A binder at this site on an archaeal universal stress protein faced a mixed chemical problem: a β-strand offering backbone hydrogen bonds, oily side chains beside it, and charged groups around the rim. The structures and binding outcomes described here were all computed, not measured.

Target sequence: MRILVPIADRKLGFRALDVAIDEAKLRNWKVVVMCSLPGGDKTTSEDVERAENLLNEAVEIAKSKGVDAEKVLSVRGKGAGEDIVSFSEEIKAEMIVMGCGIVKDQFTHELRDTTKYVILNSKKPVILVK

Starting minibinder sequence: DILAEARRRGYEVRVDEDGTVTIQPADAGPPDVVLRVDQSDSDDPAAVARDLERAVRDLLALAEQLPDIPFALRFRPPRPQ

Predicted structure:
Amino acid sequence: MRILVPIADRKLGFRALDVAIDEAKLRNWKVVVMCSLPGGDKTTSEDVERAENLLNEAVEIAKSKGVDAEKVLSVRGKGAGEDIVSFSEEIKAEMIVMGCGIVKDQFTHELRDTTKYVILNSKKPVILVK
Amino acid sequence: DILAEARRRGYEVRVDEDGTVTIQPADAGPPDVVLRVDQSDSDDPAAVARDLERAVRDLLALAEQLPDIPFALRFRPPRPQ
């Protein structure tokens, strides 16, 4: 059984990861940590390197806390929310845990398109982390 | 009292064994979407109350924005003793 954890940064992304680790421990599940990049000319080698470093650090955090972890770097030709949902179905994830997409002081009034897509389209439970 | 407001709007309020405050629609099955908010490490009761009030406002705003989705809130797990 798998929990999909999409991340984009250390701050909110690792808070989401910590929540996913707690949920995985309760259920004896594993986490799959995911970065989703736009692909094509919009994605540089530096973007890829940054994503790989982020994913490596995330996997080490999960392993240090006793949770099996995998990493995935996705280079997409679709919206990030669609990529997250379709990949969750591909890996048969039982849950998605992700950051709430907070723009400074504006969560209650600015639900990001990615977050909105995921909560409207996921057939599995979603935990939004602030 | 923000918890009383949530109850007036049809939410059930529960404190779990680990000290997490769970707020969810009454008589609902398992929630499809859970908003998880971890409290800062401050032990100041006024700061805790303000953080909880903010979290409940966020929950209610999400429910108003997307009324077809049964949102739940989980606020702050307990520290190990």

The first design put methionine in place of the binder's Leu35, which lay against target Leu128 and Lys130, and lysine in place of Gln65, which grazed target Leu111. According to the prediction, it held the target far less well than the start, then the running best. No reliable pose emerged, and neither change could be blamed alone.

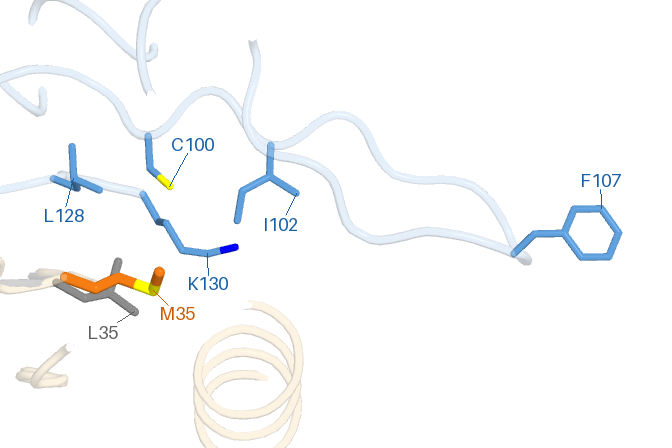
Methionine in place of Leu35 near Cys100, Leu128 and Lys130, with the old side chain gray, the new one orange and target residues blue. Dashes in these pictures mark polar contacts in a single prediction; the text follows the consensus of the predictions, so the two can differ.

Next came tyrosine in place of Val34, whose backbone paired with target Val126 and Leu128, and glutamate in place of Leu66, a loop residue touching target Ile119. The computed classification was strongly affinity-reducing. The model found no settled arrangement; a charge beside oily Ile119 was one possible cause.

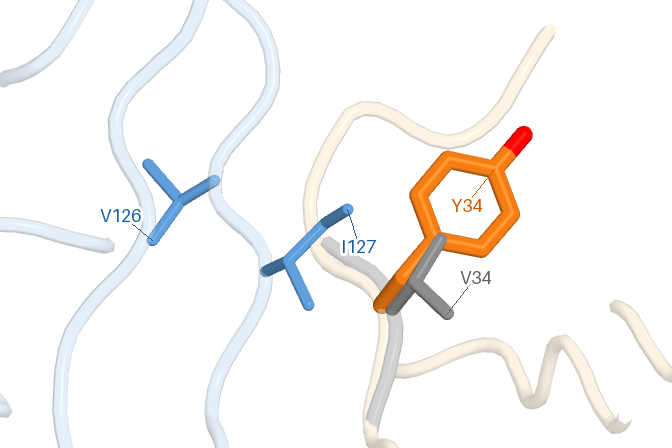
Tyrosine in place of Val34, beside target Val126 and Ile127.

Phenylalanine in place of the same Val34 was combined with asparagine in place of Asp58, a helix residue salt-bridged to target Lys130. Predicted association was heavily disfavored relative to the running best. The pose was again uncertain, perhaps because a neutral amide could not replace the ion pair.

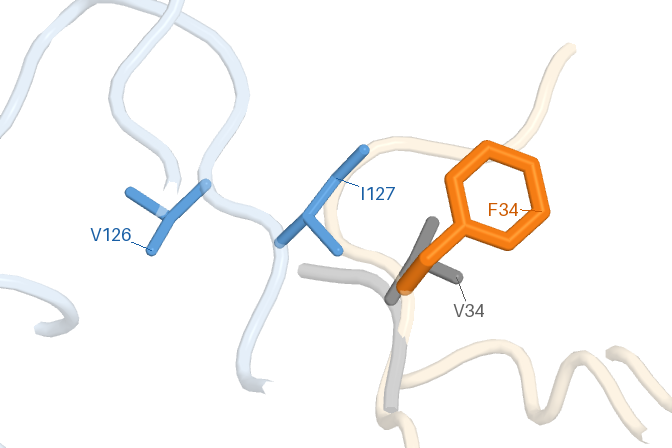
Phenylalanine in place of Val34, laid onto the earlier pose beside target Val126 and Ile127.

Tyrosine in place of Arg57 altered a helix position with no lasting target contact. The binder was predicted to hold about as well as before, and the running best stayed. The tyrosine found no partner either, though Asp58 no longer lay against target Lys130.

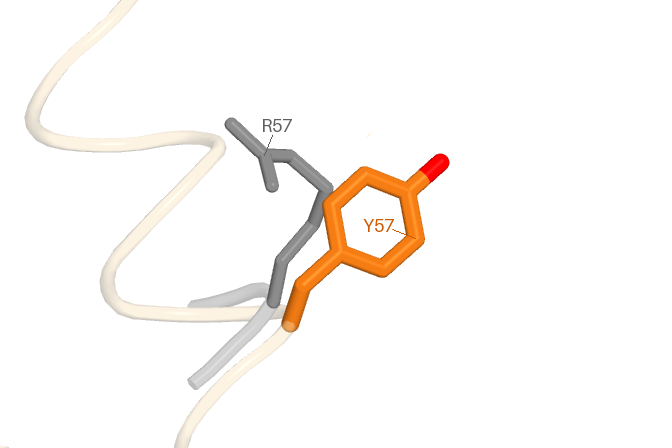
Tyrosine in place of Arg57, with no target residue close enough to draw.

Serine in place of that Arg57 came with tyrosine in place of the salt-bridging Asp58. The pair was classed as affinity-reducing in the model. Serine made no steady contact, while the ring touched target Ile102, His109 and Lys130. That packing apparently could not repay the lost salt bridges from Asp58 to Lys130 and from binder Arg36 to target Asp22.

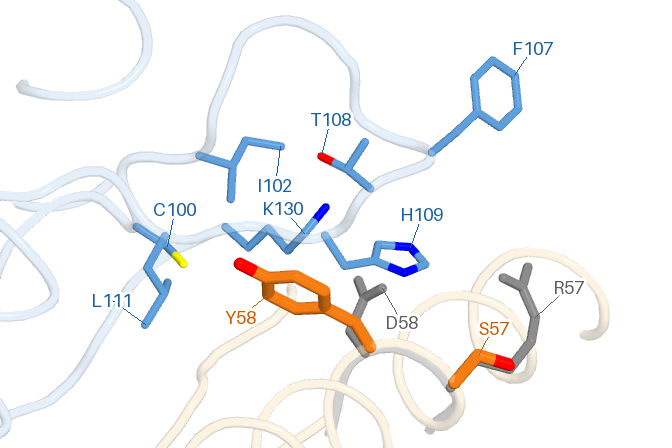
Tyrosine in place of Asp58 and serine in place of Arg57, with target Ile102, His109 and Lys130.

Another design had alanine in place of Leu62, which rested on target Leu111, and lysine in place of Leu66, the neighbor of target Ile119. Its computed association fell far behind the running best. No dependable pose remained, plausibly because both changes stripped hydrophobic cover from the target.

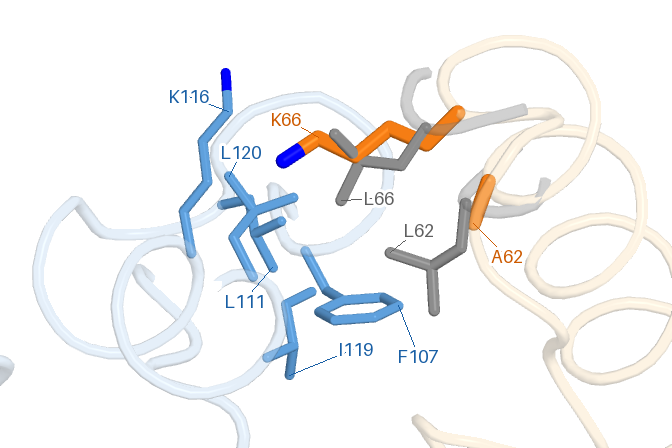
Lysine in place of Leu66 and alanine in place of Leu62, laid onto the earlier pose near target Leu111 and Ile119.

Glutamate in place of Arg54, a helix residue without a steady partner, accompanied leucine in place of Ile69, which touched target Ile119. The prediction made this binder better at holding the target, and it became the running best. Leucine kept the Ile119 contact, and glutamate formed salt bridges with target Lys104 and Lys130, although Arg36 lost its bridge to Asp22. Reversing the charge near lysines probably helped, but neither change was tested alone.

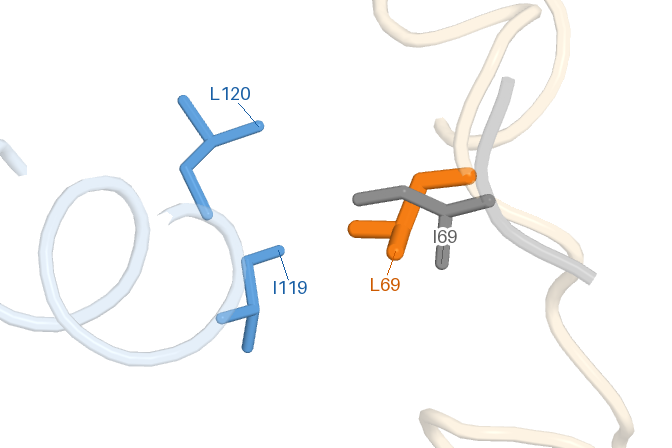
Leucine in place of Ile69, near target Ile119 and Leu120.

With both changes carried forward, arginine was put in place of Leu35, now nestled against target Cys100 and Leu128. The computed classification was affinity-reducing. The pose shifted: Arg35 took up backbone bonds to Val126 and Leu128, touched Ile127 and paired with Glu23. It also approached target Arg27, and binder Arg36 approached Lys130, so repulsion may have offset the gains.

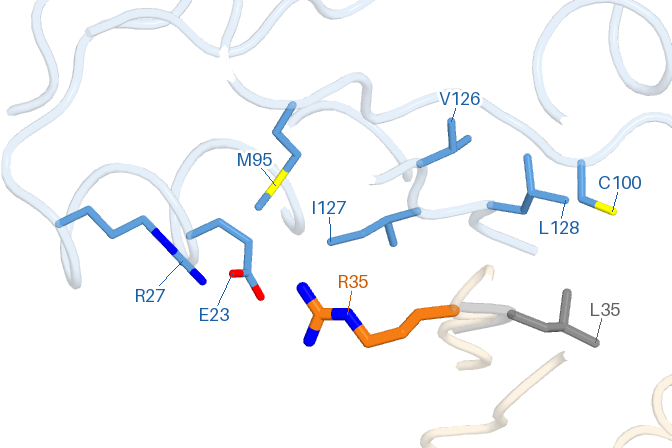
Arginine in place of Leu35, with target Glu23, Arg27, Ile127 and Leu128.

Lysine in place of Arg36, which touched target Val19 and Ile127 and was salt-bridged to Glu23, came with alanine in place of Val37, which leaned on target Lys130. Modelled association was disfavored relative to the running best. Alanine still reached Lys130, and lysine kept the backbone bonds and Val19 but lost Ile127 and Glu23. Arginine's longer reach and broad charged tip may have mattered.

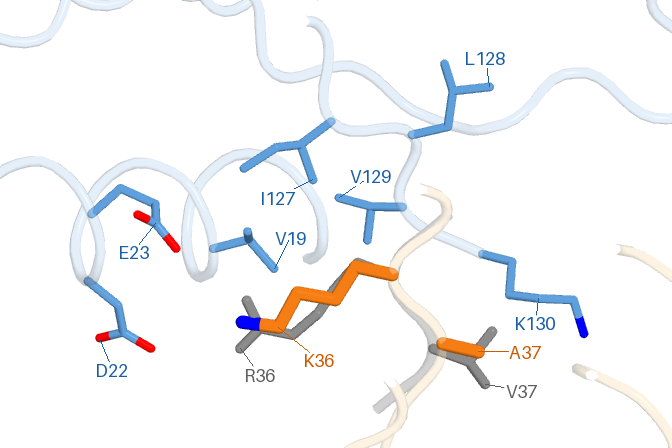
Lysine in place of Arg36 and alanine in place of Val37, with target Val19, Glu23, Ile127 and Lys130.

Valine in place of Leu35, on target Cys100 and Leu128, was joined by arginine in place of Gln65, now hydrogen-bonded to the backbone of target His109. The binder was predicted to hold far less well. With no credible pose, the cause could have been shorter reach at 35, a disturbed hydrogen bond at 65, or both.

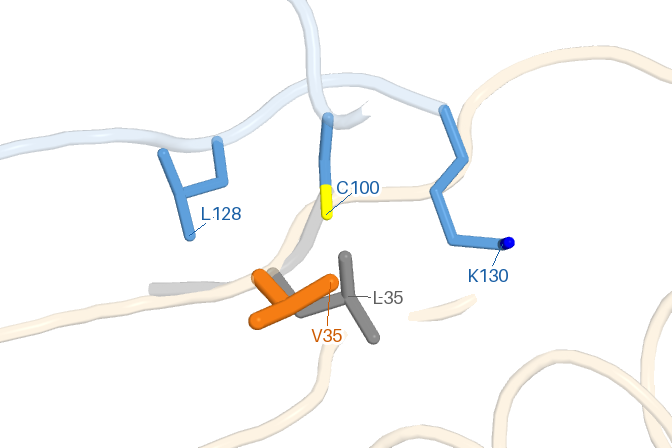
Valine in place of Leu35, near target Cys100, Leu128 and Lys130.

Serine in place of Leu35 and serine in place of Leu62 altered the residues covering target Cys100, Leu128 and Leu111. The model classed this design as affinity-reducing. The binder slid, with Ser35 pairing through its backbone to Val126 and Leu128, and Ser62 scarcely reaching Leu111. Small polar side chains presumably left the oily surface poorly covered.

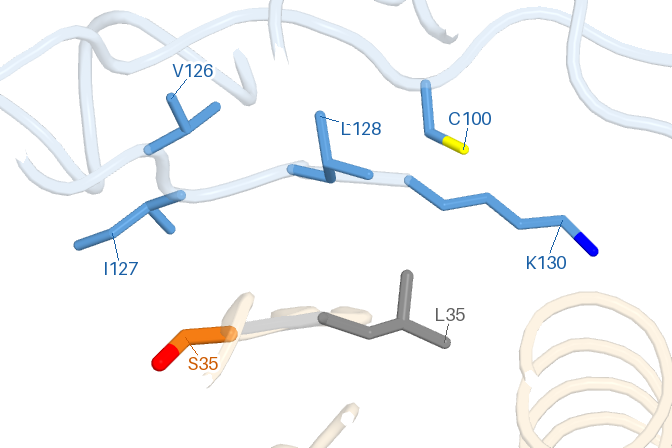
Serine in place of Leu35, with target Cys100, Val126 and Leu128.

Asparagine in place of Asp58 was then tried alone; the aspartate now touched target Ile102 and was salt-bridged to Lys104 and Lys130. Predicted association was strongly disfavored. Asparagine managed only a hydrogen bond to His109. Since the two residues are nearly the same size, this pointed to charge, consistent with both earlier designs that removed it.

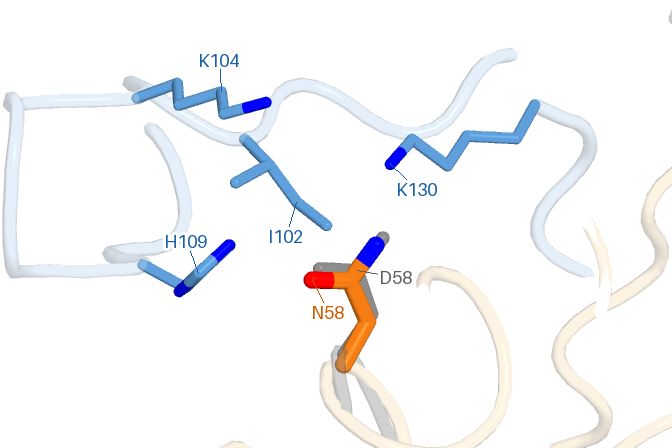
Asparagine in place of Asp58, among target Ile102, Lys104, His109 and Lys130.

Phenylalanine in place of the backbone-pairing Val34 returned, with tyrosine in place of Val37, beside target Lys130. According to the prediction, the binder held less well. Phe34 kept the pairing and added target Ile127, and Tyr37 retained Lys130, but binder Leu35 left Cys100. The bulky rings may have disturbed the strand's seating.

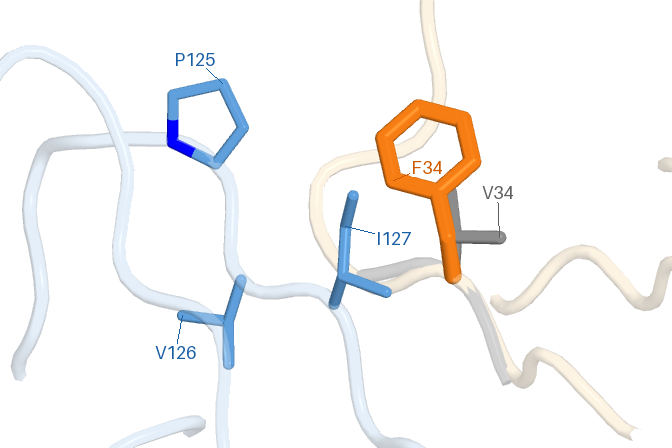
Phenylalanine in place of Val34, beside target Pro125, Val126 and Ile127.

Phenylalanine in place of Asp32, a loop residue backbone-bonded to target Val126, came with tryptophan in place of Leu62, on target Leu111. Classed as affinity-enhancing in the model, this design became the running best. Phe32 kept the bond and lay along target Ser122 to Pro125. Trp62 spanned Cys100, Ile102 and Leu111 and hydrogen-bonded to the His109 backbone, while binder Gln65 lost its bond there and Asp58 its bridge to Lys104. An indole, offering both a broad face and a donor, plausibly suited this patch, though the credit could not be divided.

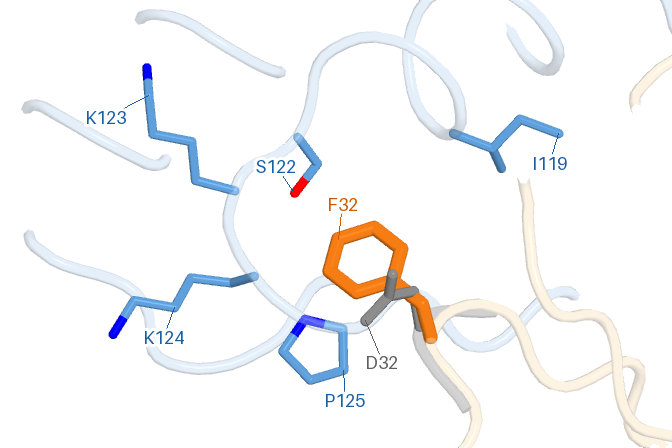
Phenylalanine in place of Asp32, with target Ser122, Lys123, Lys124 and Pro125.

On that background, proline was put in place of Val33, a loop residue touching target Ile119 and Leu128. Predicted association was favored, making this the running best. The strand shifted: Pro33 and Leu35 bonded to the Val126 backbone, Val34 took over Ile119 and Leu128, and Phe32 left Ser122 to Lys124. Proline's rigidity may have steadied this alignment, since similar slides had accompanied poorer outcomes.

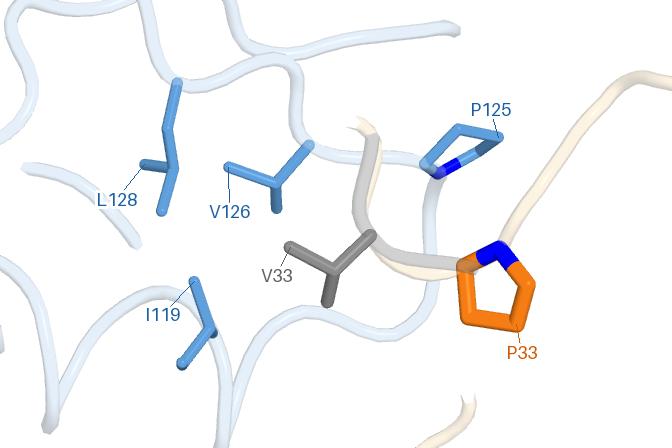
Proline in place of Val33, with target Ile119, Pro125, Val126 and Leu128.

Valine in place of Thr20 altered another binder strand, at a position without steady target contact. The binder was predicted to hold far less well. Valine made no steady contact either; Pro33 lost its bond to Val126, and Phe32 touched Pro125. These small differences did not explain so large a loss.

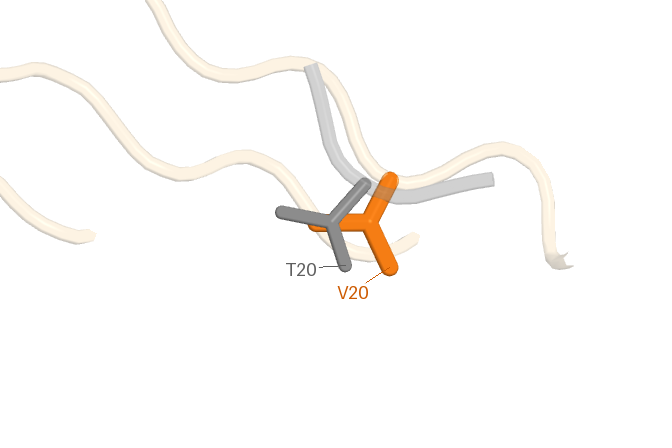
Valine in place of Thr20, with no target residue close enough to draw.

The best design overall carried Phe32, Pro33, Glu54, Trp62 and Leu69. It was predicted to bind far better than the start, with a confidently modelled interface.

Final sequence: DILAEARRRGYEVRVDEDGTVTIQPADAGPPFPVLRVDQSDSDDPAAVARDLEEAVRDLLAWAEQLPDLPFALRFRPPRPQ

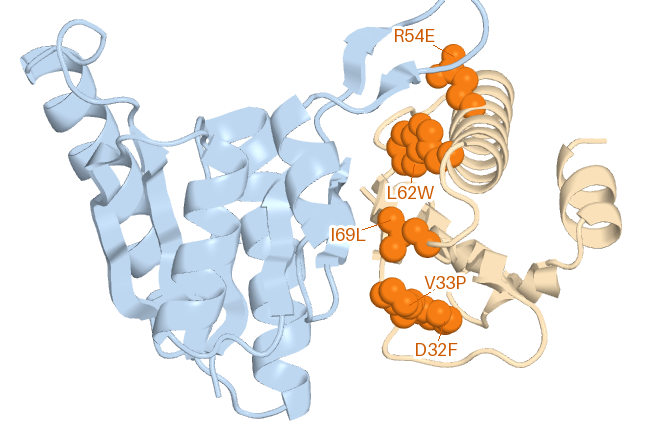
The final complex, with the target pale blue, the binder pale orange and side chains differing from the start as orange spheres.

The predictions favored a binder strand paired with target Val126, Leu128 and Lys130, in the end through Pro33, Leu35, Val37 and Gln39. Around it they favored hydrophobic cover: binder Val34, Leu69 and Phe71 on target Ile119, Leu35 and Val37 on Ile127, and Trp62 across Cys100, Ile102 and Leu111. At the rim, binder Arg74 and Arg76 met target Glu23 and Asp22, while acids at 54 and 58, earlier paired with lysines, ended against His109.

The predictions argued against neutralizing binder Asp58, replacing Leu35, or putting valine at 20. Less certainly, because the changes came in pairs, they disfavored aromatic rings at 34 and 37, lysine at 36, small residues at 62, and charges at 65 or 66.